# Designing a minibinder against ribosomal protein bS6

A tryptophan sits on one strand of the target site, which spans a sheet, neighboring loops and a partly helical tail. The target is small ribosomal subunit protein bS6 from Candidatus Lambdaproteobacteria, and the binder has 90 residues. All structures here are modeled, so every binding effect is a prediction rather than a measurement.

Target sequence: MVTREYELMVVADGRMTAEENEVVLKRHREVIKKNGGKILSEVDWGRRKLSYSINKRSHGIYSILYLEANGAVLTETQKQLGYDEQILKFFVVQVDSAKKAKADFEALKAEPTKHSKLMTDIVGA

Starting binder: GRFHIMRNKGIIDVMVYDLPEDTEEELREMADRIAKELKDEEDEVYVDVLDYKGILKDIMREAFEKYGLKVEIEDVSDPYNNFYHFRLLR

Co-folded model of the target and the binder:
């Protein structure tokens, strides 16, 4: 079976504490590993407002996992994420290089936003 | 750029963001592909736009408008993320 690299974005219940979120993520990391996948790296994107309420949750905790998996691993991972009531939604896309994809996303997170730059300019004046 | 489409129970979720090396032309091509795929959808469509370069928000809005789609846009940015929620209107 052919392994490929993926960017998996997981949105968890925003009412959870950081400790509770880690327990949930650990469970899913174990699903990936037990089925022969490999977690290459992770990014914590943080707690963010949702576009629409999901089961009365207005916020989600966004985590991005970069993984190496074959189709069977990916199918089982998505199945278990779908069954988990603490997972509000998830997105997966194949990437050419998980290392590059992580670096690209980290670069986005590190740059000042247009909103942030505007606020800084006002204060500094 | 990179985008993800997820379909669930009458809702279509899209996450789209630009990359540091993207050209404006590449972003317009990506936005056109997304708008074209969504133009005939009857489900509720939500598009989350993470706009690193400062032009993706307008590029996405223009692409939807090109296909006759009206959008409601909410700015949910924080100090390090220009982030927008689009909701497609019927």
């Amino acid at each position: 079976m052919v392994t490929r690299e993926y960017e998996l974005m997981v949105v968890a219940d925003g009412r959870m504490t950081a400790e509770e979120n880690e327990v949930v993520l650990k469970r899913h990391r174990e699903v990936i590993k037990k089925n022969g996948g490999k977690i290459l790296s992770e990014v914590d994107w943080g707690r963010r407002k949702l576009s629409y309420s999901i089961n009365k949750r207005s916020h989600g905790i966004y985590s991005i996992l970069y993984l190496e998996a074959n189709g069977a691993v990916l199918t089982e991972t998505q199945k278990q994420l779908g069954y988990d009531e603490q997972i509000l939604k998830f997105f997966v896309v194949q990437v050419d290089s998980a290392k590059k994809a992580k670096a690209d996303f980290e670069a986005l997170k590190a740059e000042p936003t247009k909103h942030s730059k505007l606020m800084t300019d006002i204060v500094g004046a | 750029g990179r985008f993800h489409i997820m379909r669930n129970k009458g809702i279509i979720d899209v996450m789209v963001y630009d990359l540091p090396e993207d050209t404006e032309e590449e972003l317009r091509e990506m936005a056109d592909r997304i708008a074209k795929e969504l133009k005939d959808e009857e489900d509720e469509v939500y598009v989350d736009v993470l706009d690193y370069k400062g032009i993706l928000k307008d590029i996405m809005r223009e692409a939807f408008e090109k296909y006759g789609l009206k959008v409601e846009i909410e700015d949910v940015s924080d100090p390090y993320n220009n982030f927008y929620h689009f909701r497609l209107l019927r």

Each round mutates the running best and is compared with it. Mutated positions always belong to the binder.

## Round 1: D to E at position 13, H to L at position 85

Q: Strand residue D13 hydrogen-bonds to target Y52 and forms a salt bridge with target K89. H85, on another strand, hydrogen-bonds to the backbone of target K49. What follows when both change?

A: The pair is predicted to be harmful. The model cannot place the binder reliably, so neither mutation can be singled out.

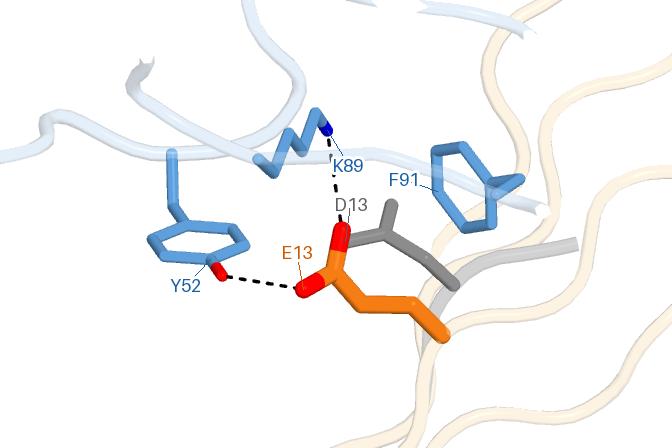
D to E at position 13 beside target Y52, K89 and F91, with the old side chain gray, the new one orange and the target's residues blue. These views use one predicted model apiece and draw its polar contacts as dashes; the text goes by what most predictions agree on, which may be fewer bonds.

## Round 2: D to R at position 13, Y to F at position 52

Q: D13 pairs with target K89, while the binder's loop residue Y52 rests on target L108. How do a reversed charge and a missing hydroxyl fare together?

A: They bring a large predicted loss, with no trustworthy pose. Arginine may repel K89, but the mutations are not tested separately.

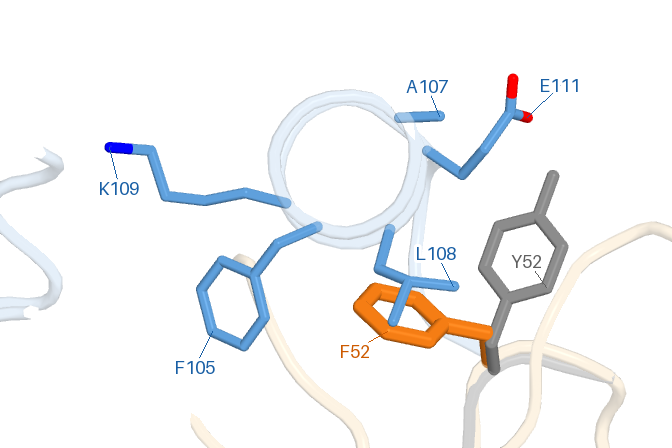
Y to F at position 52, laid onto the earlier pose, near target F105, L108 and K109.

## Round 3: R to E at position 2

Q: R2, on the first strand, lies against target V93 and V95. What does an acid do here?

A: It is predicted to be harmful, and the pose becomes uncertain. Glutamate offers less chain for packing and may repel nearby target E7.

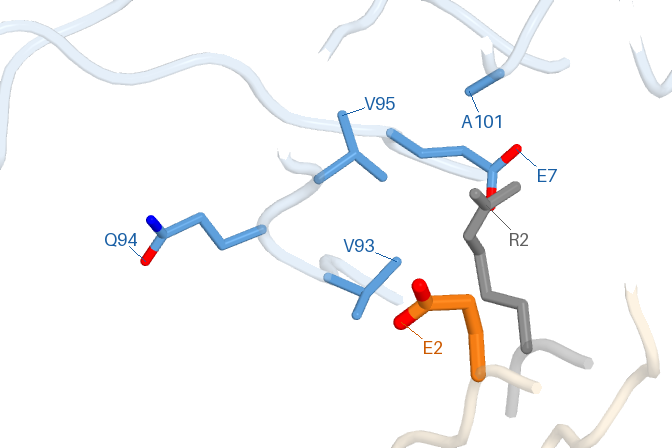
R to E at position 2 near target E7, V93 and V95.

## Round 4: Y to Q at position 52

Q: The binder's Y52 leans on target L108. How does a flexible amide compare?

A: Glutamine gives a predicted gain and joins the running best. It packs against target L108 and P112, hydrogen-bonds to L108's backbone and pairs backbones with target T113. A slimmer polar side chain probably suits the tail's exposed backbone.

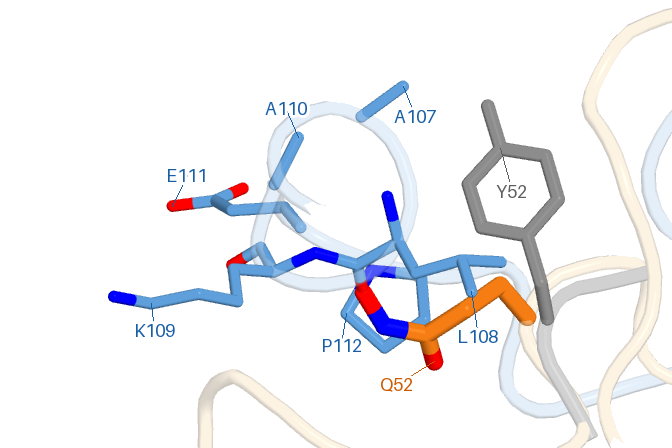
Y to Q at position 52 near target L108, A110 and P112.

## Round 5: N to S at position 81

Q: Loop residue N81 touches target W45 and hydrogen-bonds to it. What happens with serine?

A: The result is a predicted loss. S81 only grazes target R48 and seems too short to engage W45.

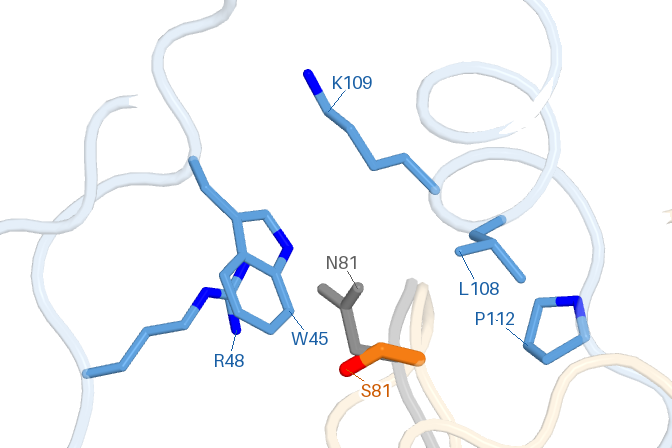
N to S at position 81 near target W45 and R48.

## Round 6: Y to F at position 46

Q: Strand residue Y46 sits against target S51 and Y52. Does its hydroxyl matter?

A: Removing it is predicted to be harmless, though the running best keeps tyrosine. F46 touches the same residues, suggesting that the ring does the work.

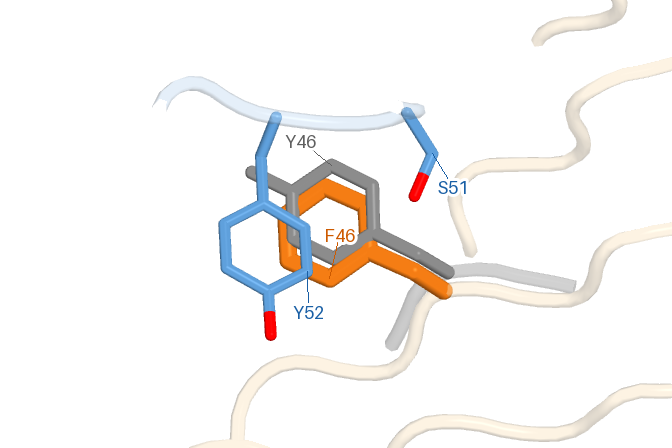
Y to F at position 46 beside target S51 and Y52.

## Round 7: F to I at position 83

Q: F83, on the last strand, packs against target W45. How does a branched side chain compare?

A: Isoleucine is predicted to be harmful. It still reaches W45, but binder H85 loses its bond to target K49's backbone. A flat ring may fit the tryptophan better.

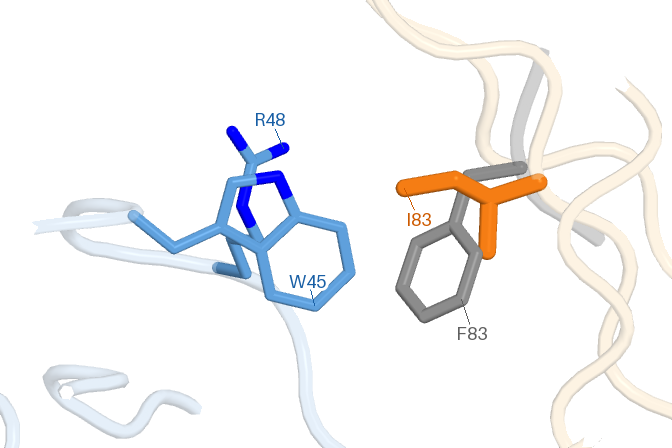
F to I at position 83 beside target W45 and R48.

## Round 8: R to N at position 2

Q: R2 now forms a salt bridge with target E7 while covering target V93 and V95. What does a short, neutral residue do?

A: It causes a large predicted loss. N2 merely brushes E7 and V93, and binder N81 loses its bond to target W45. As with glutamate, arginine's reach and positive charge are probably missed.

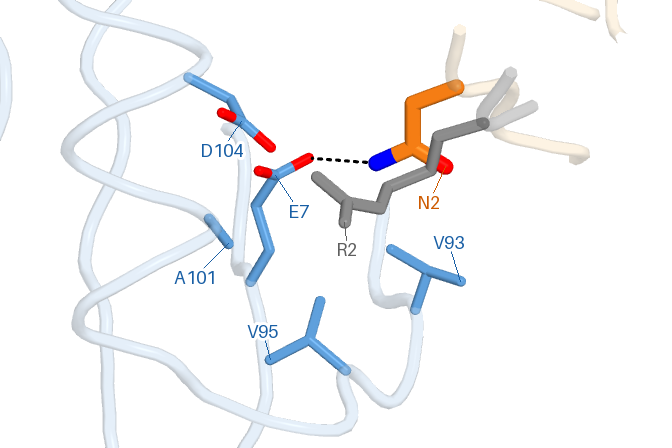
R to N at position 2 near target E7, V93 and V95.

## Round 9: S to D at position 77, D to Y at position 78

Q: In a binder loop, S77 skims target K114, while D78 bonds to K114's backbone and forms a salt bridge with target R48. What if the acid moves back one place and tyrosine fills in?

A: The pair is predicted to be very harmful. D77 takes over R48, but Y78 finds no stable partner. The binder shifts, losing hydrogen bonds to target L108 and W45, so keeping the salt bridge appears insufficient.

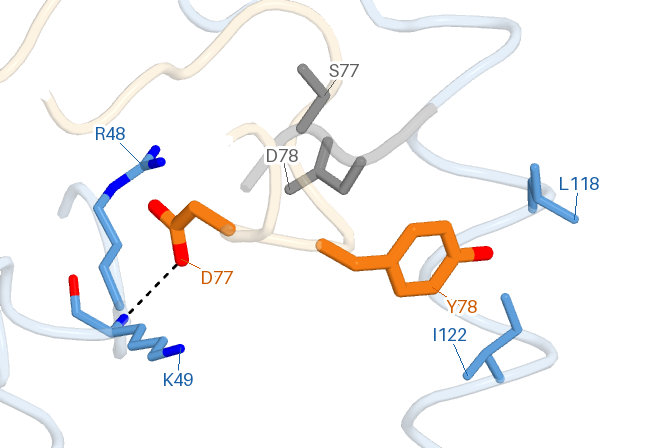
S to D at position 77 and D to Y at position 78 near target R48 and K49, with the old binder laid onto the new pose.

## Round 10: H to M at position 4

Q: Strand residue H4 hydrogen-bonds to target E7 and touches target F91 and V93. How does a nonpolar chain fare?

A: Methionine is predicted to be helpful and is carried forward. It gives up the E7 bond but spreads across target F91, V92 and V93, probably molding to this hydrophobic strand. Binder loop contacts with the tail also appear.

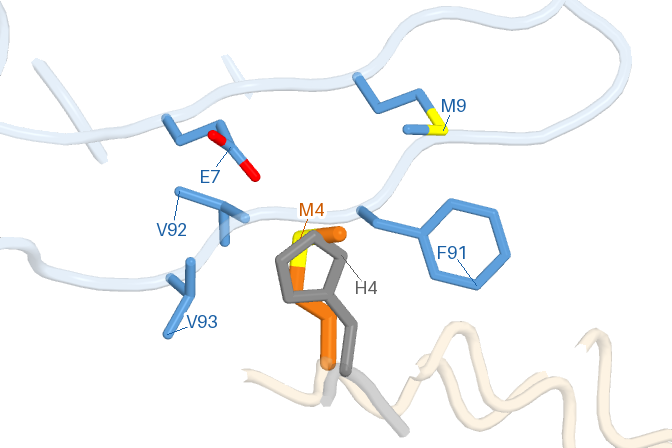
H to M at position 4 near target E7, F91, V92 and V93.

## Round 11: L to E at position 50

Q: Strand residue L50 contacts target W45 and F105. What does a charge do here?

A: A large predicted loss follows. E50 keeps W45 and forms a salt bridge with target R48, but leaves F105, and binder D78 loses its own bridge to R48. The aromatic surroundings likely prefer a nonpolar partner.

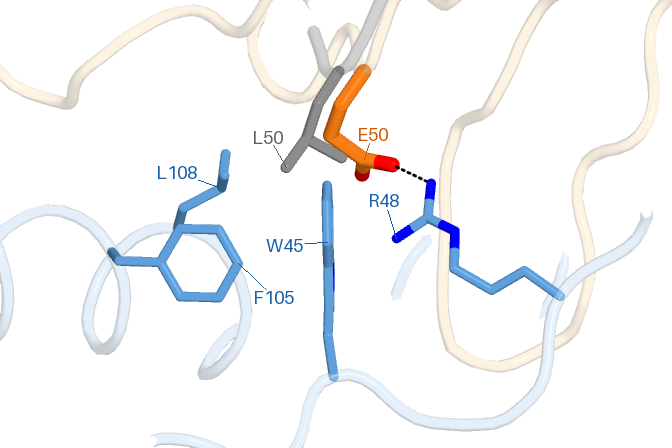
L to E at position 50 near target W45, R48 and F105.

## Round 12: Y to E at position 80

Q: Loop residue Y80 rests on target E111 and P112. What changes with glutamate?

A: Predicted binding is about the same, and the running best stands. E80 only skims target K109 and P112, and neighboring tail contacts disappear, suggesting that these and the ring are dispensable.

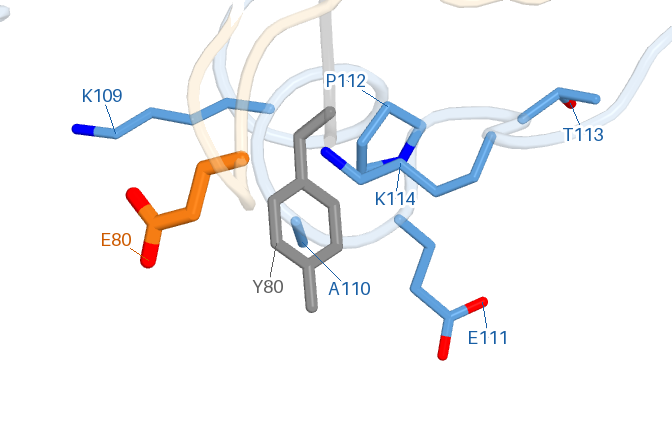
Y to E at position 80 near target K109, E111 and P112.

## Round 13: I to L at position 5

Q: Strand residue I5 has no lasting contact with the target. Does its shape matter?

A: The swap is predicted to be harmless and is not kept. L5 at most brushes target F91, so little changes at the interface.

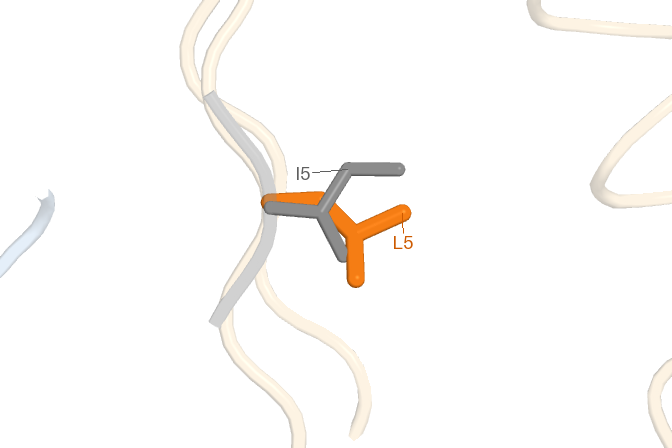
I to L at position 5, with no target residue close enough to be drawn.

## Round 14: Y to E at position 84

Q: Y84, on the last strand, lightly touches target H115. What does an acid do there?

A: It is predicted to be harmful. E84 has no stable target partner, and binder contacts with target V95, T113 and H115 fade. The old residue's slight contact does little to explain this.

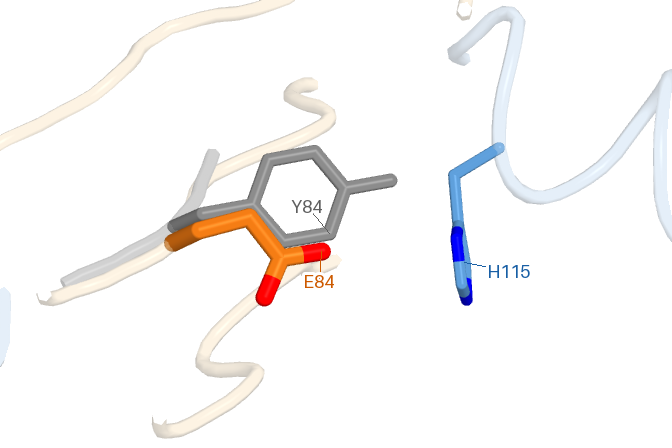
Y to E at position 84 near target H115.

## Round 15: M to I at position 15

Q: Strand residue M15 lies against target M9 and F91. How does isoleucine compare?

A: It brings a predicted loss. I15 keeps both partners, while binder Y80 leaves target P112. The local contacts offer no clear explanation, though branching may hinder the fit.

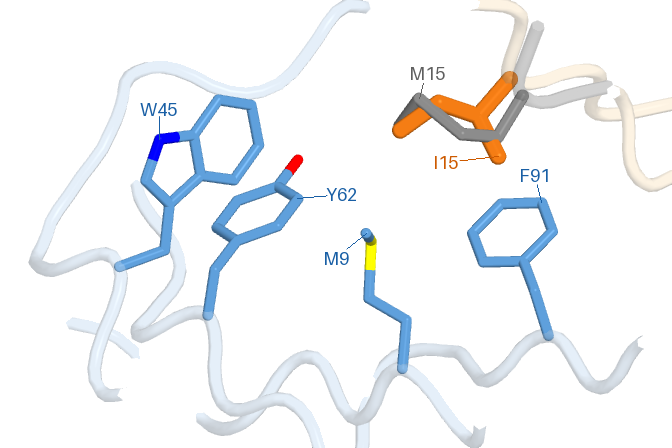
M to I at position 15 beside target M9 and F91.

## Round 16: M to F at position 4

Q: M4 covers target F91, V92 and V93. What happens with an aromatic ring?

A: Phenylalanine is predicted to be harmful. It touches target E7, F91 and V93 but misses V92, as histidine did. Flexibility seems to matter here as well as hydrophobicity.

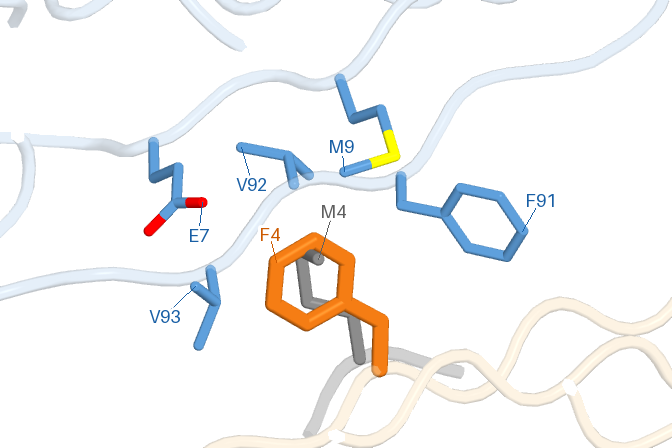
M to F at position 4 near target E7, F91, V92 and V93.

## Round 17: D to S at position 48, Y to D at position 80

Q: Strand residue D48 hydrogen-bonds to target S51, and Y80 rests on target E111 and P112. How do two smaller residues fare?

A: Together they give a predicted gain and become the running best. S48 only grazes S51, while D80 pairs backbones with target A110. Binder Q52 and G54 form backbone bonds with target E111 and K114 as several earlier tail contacts vanish. This rearrangement may explain the gain, but neither mutation is tested alone.

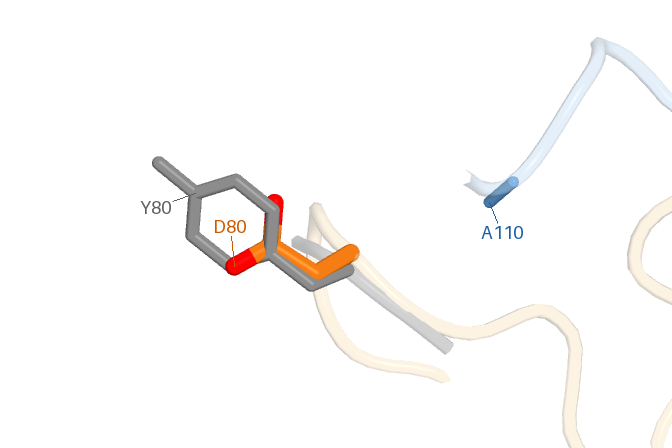
Y to D at position 80 near target A110, with the old binder laid onto the new pose.

## The final design

The best design overall carries M4, S48, Q52 and D80. Its modeled interface is confident, and its predicted binding is far better than at the start.

Final binder: GRFMIMRNKGIIDVMVYDLPEDTEEELREMADRIAKELKDEEDEVYVSVLDQKGILKDIMREAFEKYGLKVEIEDVSDPDNNFYHFRLLR

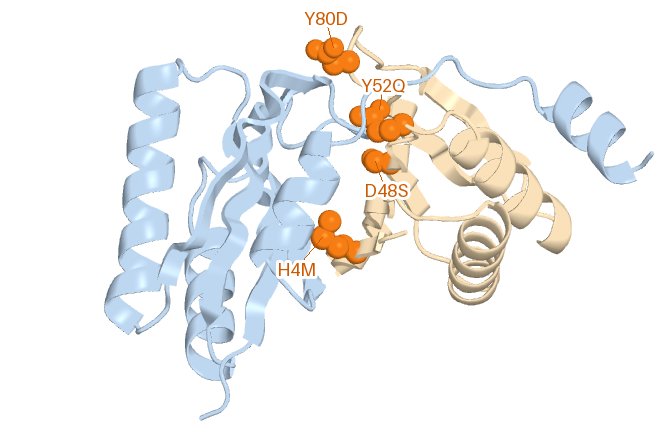
The whole final complex, with the target pale blue, the binder pale orange and side chains that differ from the start as orange spheres.

## What this target wants

The predictions favor flexible hydrophobic side chains on the target's sheet: binder M4 across F91, V92 and V93, and binder M15 against M9 and F91. Around target W45, they favor leucine at binder position 50, asparagine at 81 and phenylalanine at 83.

They also favor arginine at position 2, reaching target E7, V93 and V95. Binder D13 and D78 pair with target K89 and R48, although both are changed only alongside other mutations. The tail appears to suit backbone hydrogen bonding, with glutamine at binder position 52 and the combination of S48 and D80.

Position 46 tolerates phenylalanine, and position 5 leucine. The predictions argue against shorter side chains at 2 and 81, rings at 4, isoleucine at 15 and 83, and glutamate at 50 and 84, even where it creates a new salt bridge.